Engineer: The target is the iron-sulfur cluster assembly protein CyaY from Myxococcota: MERGRFAKLSSKALEHIDDWLGDLEHEDLDVDLAGDVLTLSFSDGGRFIINAHSAAGQIWMAANKDAWHFDYDEATDRWVASKNGDELMATVARTVGARLGQTITP

The starting nanobody is: QVQLVESGGGLVQVGGSLRLSCVVSGSIFDLFIMGWYRQAPGKRREMVADIPIDGKAYYAGSVKGRFTISRDNAKKTSYLQMNNVKPEDTGVYYCRLIDSELYWGQGTQVTVSS

Computed backbone of the complex, before any changes:
Amino acid sequence: MERGRFAKLSSKALEHIDDWLGDLEHEDLDVDLAGDVLTLSFSDGGRFIINAHSAAGQIWMAANKDAWHFDYDEATDRWVASKNGDELMATVARTVGARLGQTITP
Amino acid sequence: QVQLVESGGGLVQVGGSLRLSCVVSGSIFDLFIMGWYRQAPGKRREMVADIPIDGKAYYAGSVKGRFTISRDNAKKTSYLQMNNVKPEDTGVYYCRLIDSELYWGQGTQVTVSS
């Protein structure tokens, strides 16, 4: 993927997640997007990181000592981890929801 | 305050090996992504290797098969093992950390000579 196109698509995805989780206004979750790094901070001290990795052309996510490397799927307009098929938005919803003890939908 | 201190840089002959180390100190959380970047004179800083907390490294194509990144979380340290070095590997090597923020080290010079 061309670098400029990657920057545009990944920025859109990170901004979307930032808006989505910020709109929850959950007292136990702080969401901060700085450049290409999105940090989710939990009141129990846990943190998740979602990062646009321009050199790899991927969105990387680290949560609970796990990590995902998402590739953009042009056909479906989604970010998908090729190793296991996990989709970015669903993965964020699942991991954040589990951490907060509630169901969260994208 | 978070500090990243590189060491192990210097002169190395073509085809030789060198090991760089980066020690992280200060208020950090989990060392989510540790990495090494480099900059040759007159060029942009470029990624060499990144290793997230799960230990699954990613390499620039120009170094894949020759360089190995690793991390020791107990020592808050990342390592870059540089094997079979080439003249184009010459540059300042910077440690990078993504944790609460993006942090950079001051850099260590690597010079490959024939």
């Amino acid at each position: 993927m061309e670098r400029g196109r990657f920057a545009k698509l990944s920025s859109k995805a990170l901004e979307h997640i930032d808006d989505w989780l910020g709109d929850l206004e959950h007292e136990d979750l702080d969401v901060d997007l700085a450049g290409d790094v999105l940090t989710l901070s939990f009141s129990d001290g846990g943190r998740f990181i979602i990062n646009a990795h321009s050199a790899a052309g991927q969105i990387w996510m680290a949560a609970n000592k796990d990590a995902w490397h998402f590739d953009y799927d042009e056909a479906t307009d989604r970010w998908v981890a090729s190793k296991n098929g996990d989709e970015l938005m669903a993965t964020v919803a699942r991991t954040v929801g589990a951490r907060l003890g509630q169901t969260i939908t994208p | 305050q978070v500090q990243l201190v590189e060491s192990g840089g210097g002169l190395v002959q073509v085809g030789g090996s060198l090991r760089l180390s980066c020690v992280v100190s200060g208020s950090i959380f989990d060392l989510f992504i540790m990495g090494w970047y480099r900059q040759a004179p007159g060029k942009r800083r470029e990624m060499v290797a990144d290793i997230p907390i799960d230990g699954k490294a990613y390499y620039a194509g120009s170094v894949k098969g020759r360089f190995t990144i690793s991390r020791d979380n107990a020592k808050k340290t990342s390592y870059l093992q540089m094997n079979n070095v080439k003249p184009e590997d010459t540059g300042v090597y910077y440690c990078r950390l993504i944790d609460s923020e993006l942090y950079w080290g001051q850099g260590t010079q690597v010079t490959v000579s024939s």

Where is the site?

Analyst: It lies mainly on target strands bearing Thr39, Arg47, Ile49, His53, Trp60 and His69, with helical Ala55 and Ala56 and the loop residue Lys65 alongside. Numbering is sequential along each chain, with no antibody scheme. All structures and outcomes here are model predictions, plausible but unconfirmed by measurement. The starting nanobody has no reliable pose.

Engineer: What does S100P in CDR3 do?

Analyst: The modelled interaction gets much stronger. A defined pose appears, with binder Pro100 resting against target Thr39. Proline restricts the backbone, which may hold the loop in a suitable shape. This candidate becomes the parent, the design to build on and compare against.

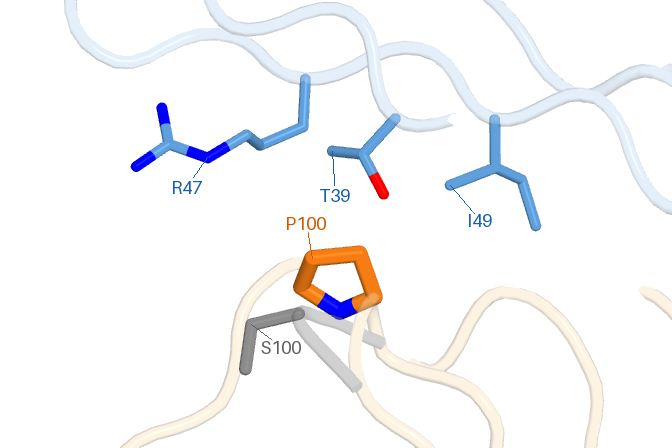
S100P near target Thr39, Arg47 and Ile49, with the old side chain gray, the new one orange and target residues blue. Here and below, any dashes link polar atoms that lie close in one sampled model; only those that persist from model to model count as bonds in the text.

Engineer: And I33P+D54E, in CDR1 and CDR2?

Analyst: They make the modelled interaction far weaker, leaving no dependable pose. In the parent, Ile33 packs against target Ile49, Asn51 and Trp60, while Asp54 touches target Ala67 and hydrogen-bonds to His69. Proline could distort CDR1, or the longer glutamate could misplace its charge.

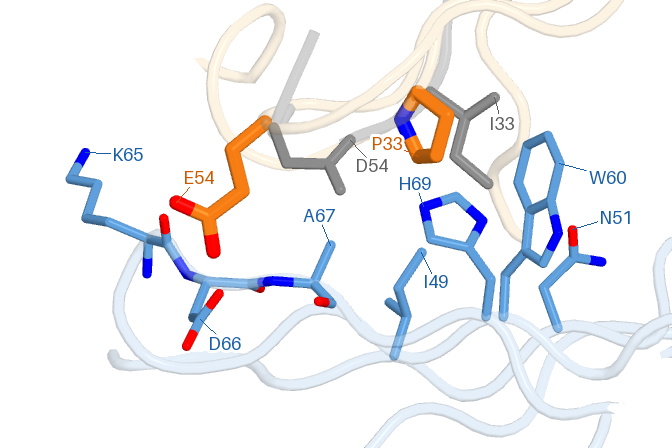
I33P+D54E laid onto the parent's pose, near target Ile49, Asn51, Trp60, Ala67 and His69.

Engineer: How does F29Y+P100G fare?

Analyst: The modelled interaction weakens. In CDR1, Phe29 lies against target Arg47, whereas tyrosine lies against target Gly45 and Gly46. Binder Gly100 replaces proline's packing on target Thr39 with a backbone hydrogen bond, and binder Ile33 loses target Ile49. A looser CDR3 may contribute, though the substitutions cannot be separated.

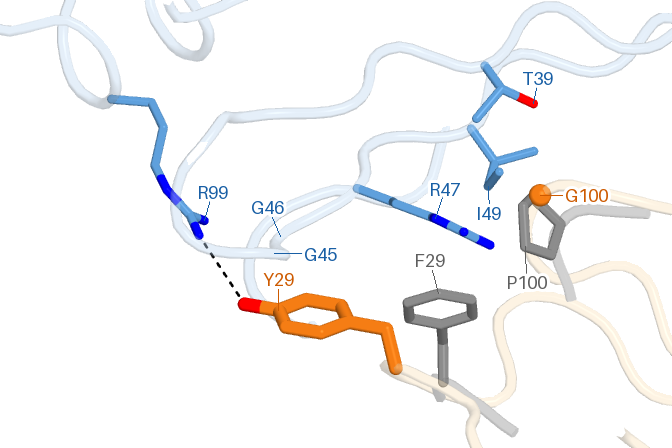
F29Y+P100G near target Thr39, Gly45, Gly46 and Arg47.

Engineer: What about F32M+Y58I?

Analyst: Here the modelled interaction is much weaker, and placement becomes uncertain. The parent's Phe32, in CDR1, covers target Arg47, Ile49 and Ala62. Its Tyr58, in CDR2, packs against target Ala55, Ala56 and Trp60 and hydrogen-bonds to the Ala55 backbone. Both replacements remain hydrophobic but lack the flat rings that probably suit these surfaces.

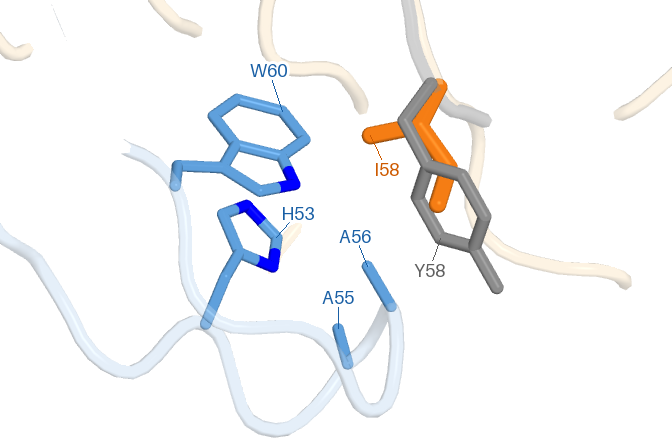
Y58I beside target His53, Ala55, Ala56 and Trp60.

Engineer: What happens with Y58L+P100W?

Analyst: The modelled interaction weakens sharply, and no trustworthy pose remains. Leucine cannot make binder Tyr58's hydrogen bond, and tryptophan puts a bulky group where compact proline meets target Thr39. Either could be responsible.

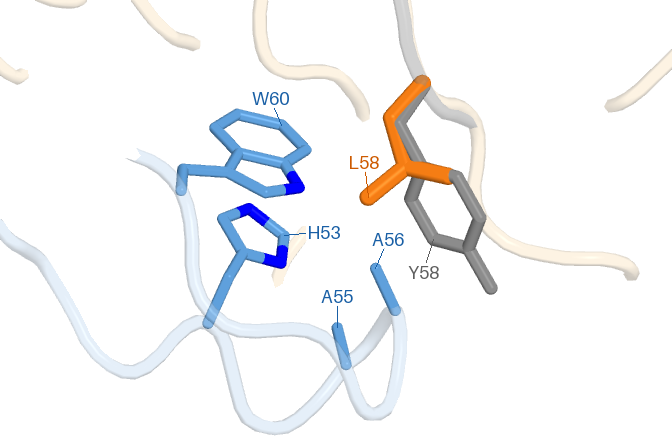
Y58L laid onto the parent's pose, beside target His53, Ala55, Ala56 and Trp60.

Engineer: And I53E alone, in CDR2?

Analyst: It leaves the modelled interaction far weaker, without a settled pose. Binder Ile53 packs against target Lys65. An acid might seem a natural partner for lysine, but the contact probably relies on lysine's hydrocarbon stem, and target Asp66 is close enough that it might repel glutamate.

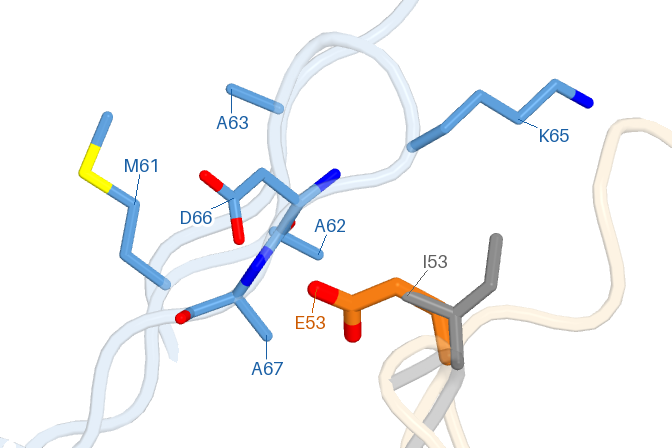
I53E laid onto the parent's pose, near target Ala62, Lys65, Asp66 and Ala67.

Engineer: What comes of F32D+P100S?

Analyst: A much weaker modelled interaction, with no reliable placement. Aspartate at binder position 32 puts charge against the nonpolar target Ile49 and Ala62. Serine also undoes the proline that first gave a pose, so the aspartate's own effect is unknown.

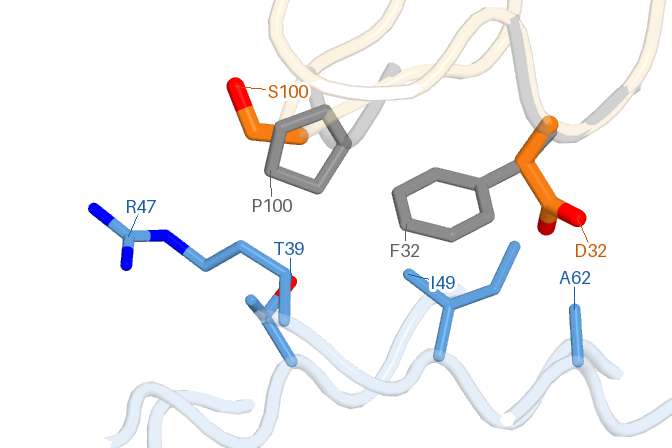
F32D+P100S laid onto the parent's pose, near target Thr39, Arg47, Ile49 and Ala62.

Engineer: How about D50H+Y58N, both in CDR2?

Analyst: The modelled interaction gets far weaker and the pose is unresolved. Binder Asp50 hydrogen-bonds to target His53 and packs against it and Trp60. Histidine changes that partner's size and charge, while asparagine lacks binder Tyr58's reach and ring, so two neighboring anchors are probably disturbed.

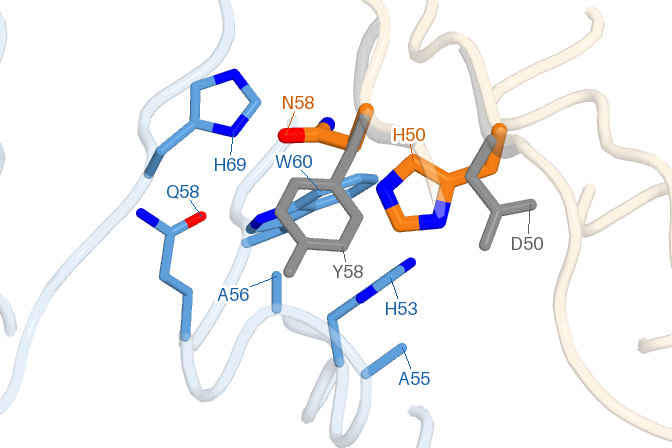
D50H+Y58N laid onto the parent's pose, near target His53, Ala55, Ala56 and Trp60.

Engineer: What does F29I do?

Analyst: It weakens the modelled interaction. Isoleucine only grazes target Arg47, where phenylalanine packs against it. Yet binder Asp30 and Asp99 both gain salt bridges to that arginine, so the contacts do not readily explain the result.

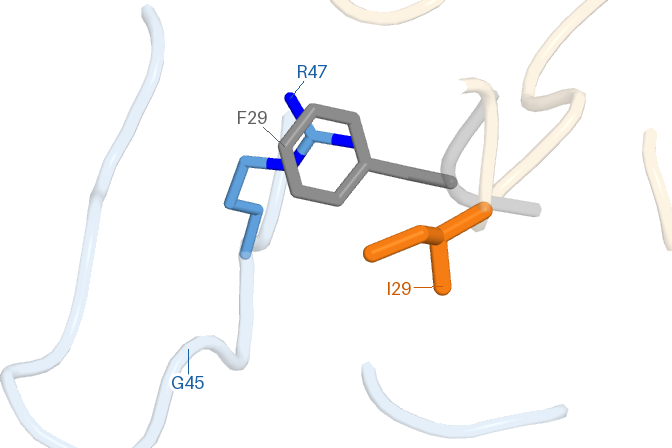
F29I near target Gly45 and Arg47.

Engineer: And D50R+D54Y?

Analyst: With these, the modelled interaction is much weaker and has no credible pose. Both binder aspartates hydrogen-bond to target histidines in the parent, Asp50 to His53 and Asp54 to His69. The far larger replacements may not fit, and arginine also reverses a charge.

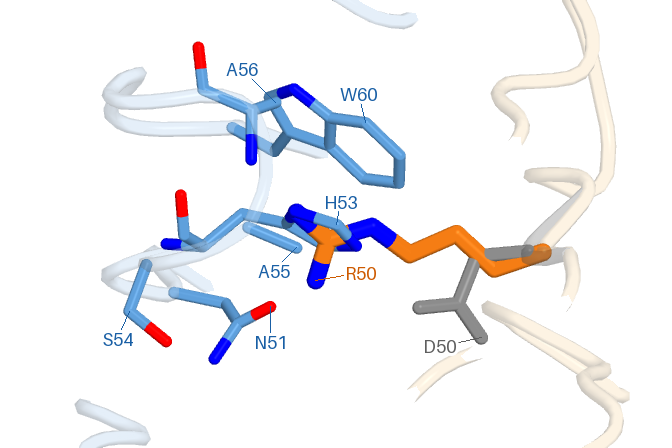
D50R laid onto the parent's pose, near target Asn51, His53 and Trp60.

Engineer: Where does D30G+Y58F lead?

Analyst: To a far weaker modelled interaction and an uncertain pose. Glycine removes the salt bridge from CDR1's Asp30 to target Lys65. Phenylalanine keeps binder Tyr58's ring but lacks the hydroxyl for bonding to the target backbone. Either loss may matter.

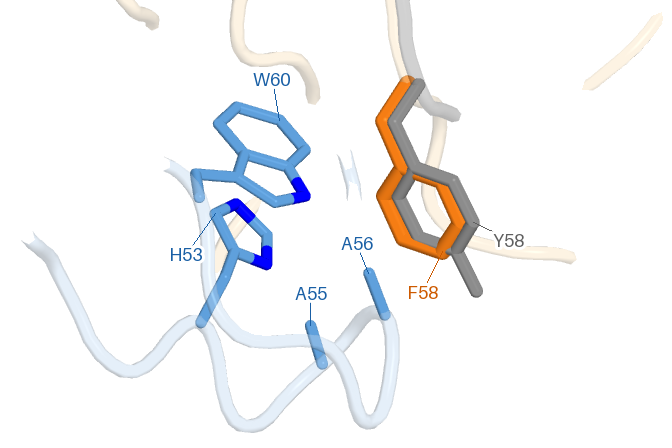
Y58F beside target His53, Ala55, Ala56 and Trp60.

Engineer: What about P52S+K56S in CDR2?

Analyst: The modelled interaction becomes much stronger. Binder position 52 trades packing on target Trp60 for a hydrogen bond to His69, while binder Asp54 loses its bond to that histidine and binder Ile33 loses target Asn51. Binder Lys56 only brushes target His69 and Lys83, and serine similarly skims Ala67 and His69. The new bond may help, as may removing a positive charge near target Lys83. Both substitutions enter the parent.

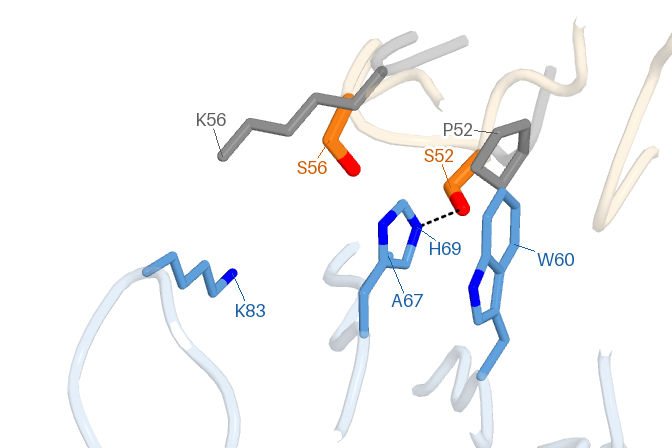
P52S+K56S near target Trp60, Ala67, His69 and Lys83.

Engineer: And I28V+F29D in CDR1?

Analyst: The modelled interaction strengthens, and both are carried forward. Binder position 28 has no lasting target contact either way, and Asp29 gives up phenylalanine's packing on target Arg47 without gaining a steady partner. Extra negative charge near that arginine might help, but the contacts do not account for the gain.

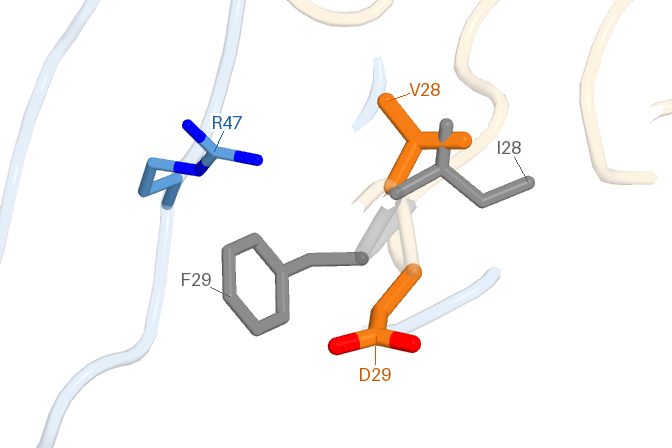
I28V+F29D near target Arg47.

Engineer: How does I51Y in CDR2 fare?

Analyst: The modelled interaction gets much weaker. Neither residue steadily touches the target, but binder Tyr58 loses both its hydrogen bond and its packing with target Ala55. The larger side chain presumably shifts CDR2 from within.

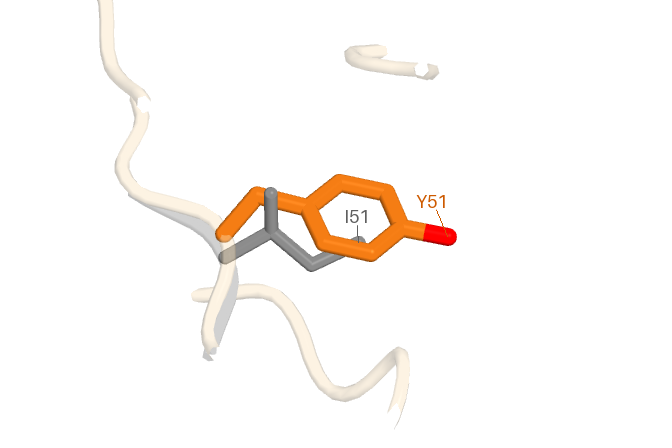
I51Y, with no target residue close enough to be drawn.

Engineer: What does F32L+P100S give?

Analyst: A far weaker modelled interaction. Binder Leu32 keeps target Ile49 and Ala62 but loses phenylalanine's contacts with Arg47 and Phe48. Binder Ser100 touches target Arg47 instead of Thr39. Binder Ile98 gains target Ile49, but binder Asp30 loses its salt bridge, which in this parent is with target Arg47. The smaller side chain and freer loop may both contribute.

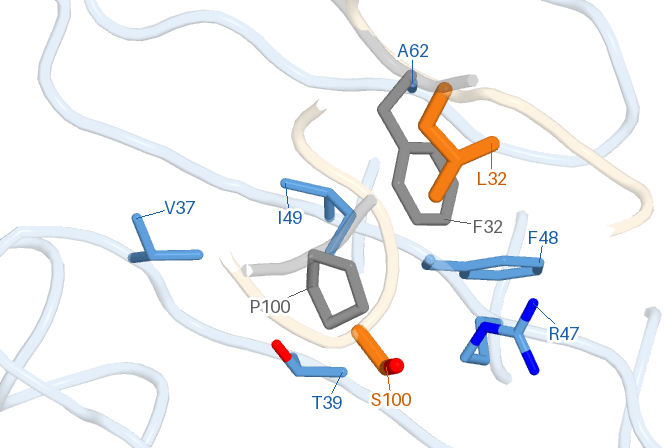
F32L+P100S near target Thr39, Arg47, Phe48, Ile49 and Ala62.

Engineer: And I53D+D54S?

Analyst: The modelled interaction is much weaker, with no dependable pose. Binder Asp54 touches target Ala67 and sits near the like-charged Asp66, so serine could ease some repulsion. However, an acid again replaces binder Ile53 against target Lys65, which probably costs that packing, as with I53E.

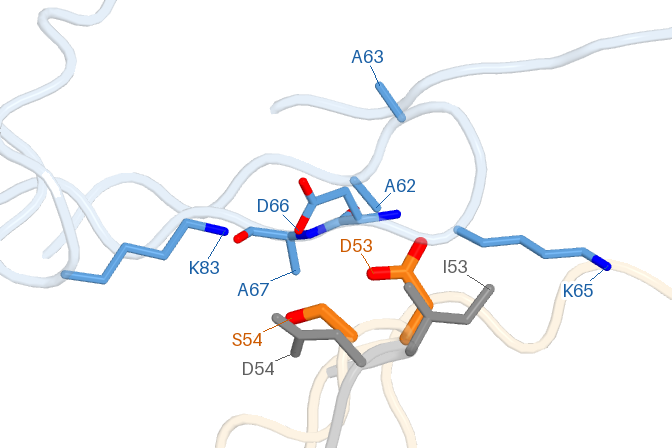
I53D+D54S laid onto the parent's pose, near target Lys65, Asp66 and Ala67.

Engineer: Which design is best overall?

Analyst: The one carrying I28V+F29D+P52S+K56S+S100P, with a confidently predicted pose and a far stronger modelled interaction than the start: QVQLVESGGGLVQVGGSLRLSCVVSGSVDDLFIMGWYRQAPGKRREMVADISIDGSAYYAGSVKGRFTISRDNAKKTSYLQMNNVKPEDTGVYYCRLIDPELYWGQGTQVTVSS

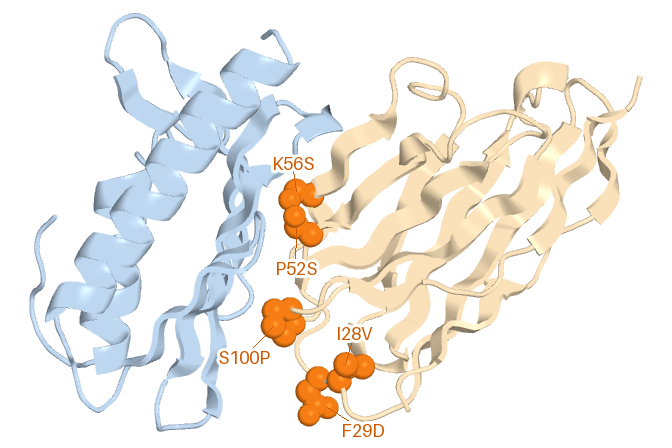
The whole final complex, with the target pale blue, the binder pale orange and side chains that differ from the start as orange spheres.

Engineer: What does this target want from a binder?

Analyst: The predictions favor proline at binder position 100 against target Thr39 and a hydrophobic Ile53 against target Lys65, each supported by a single substitution. They also favor keeping binder Ile51, which seems to support CDR2.

Other preferences rest on paired substitutions or contacts alone. Binder Phe32 spreads its ring over target Arg47, Phe48, Ile49 and Ala62, and binder Tyr58 offers both ring and hydroxyl at target Ala55, Ala56 and Trp60. Binder Ile33 adds nonpolar packing on target Trp60, as framework Met47 does on target Ala55. Small polar binder residues suit the target histidines, Asp50 at His53 and Ser52 at His69, and the acidic binder Asp30 and Asp99 pair with target Arg47.

The predictions argue against an acid at binder position 53, extra bulk at 50 or 51, and giving up Phe32, Tyr58 or Pro100.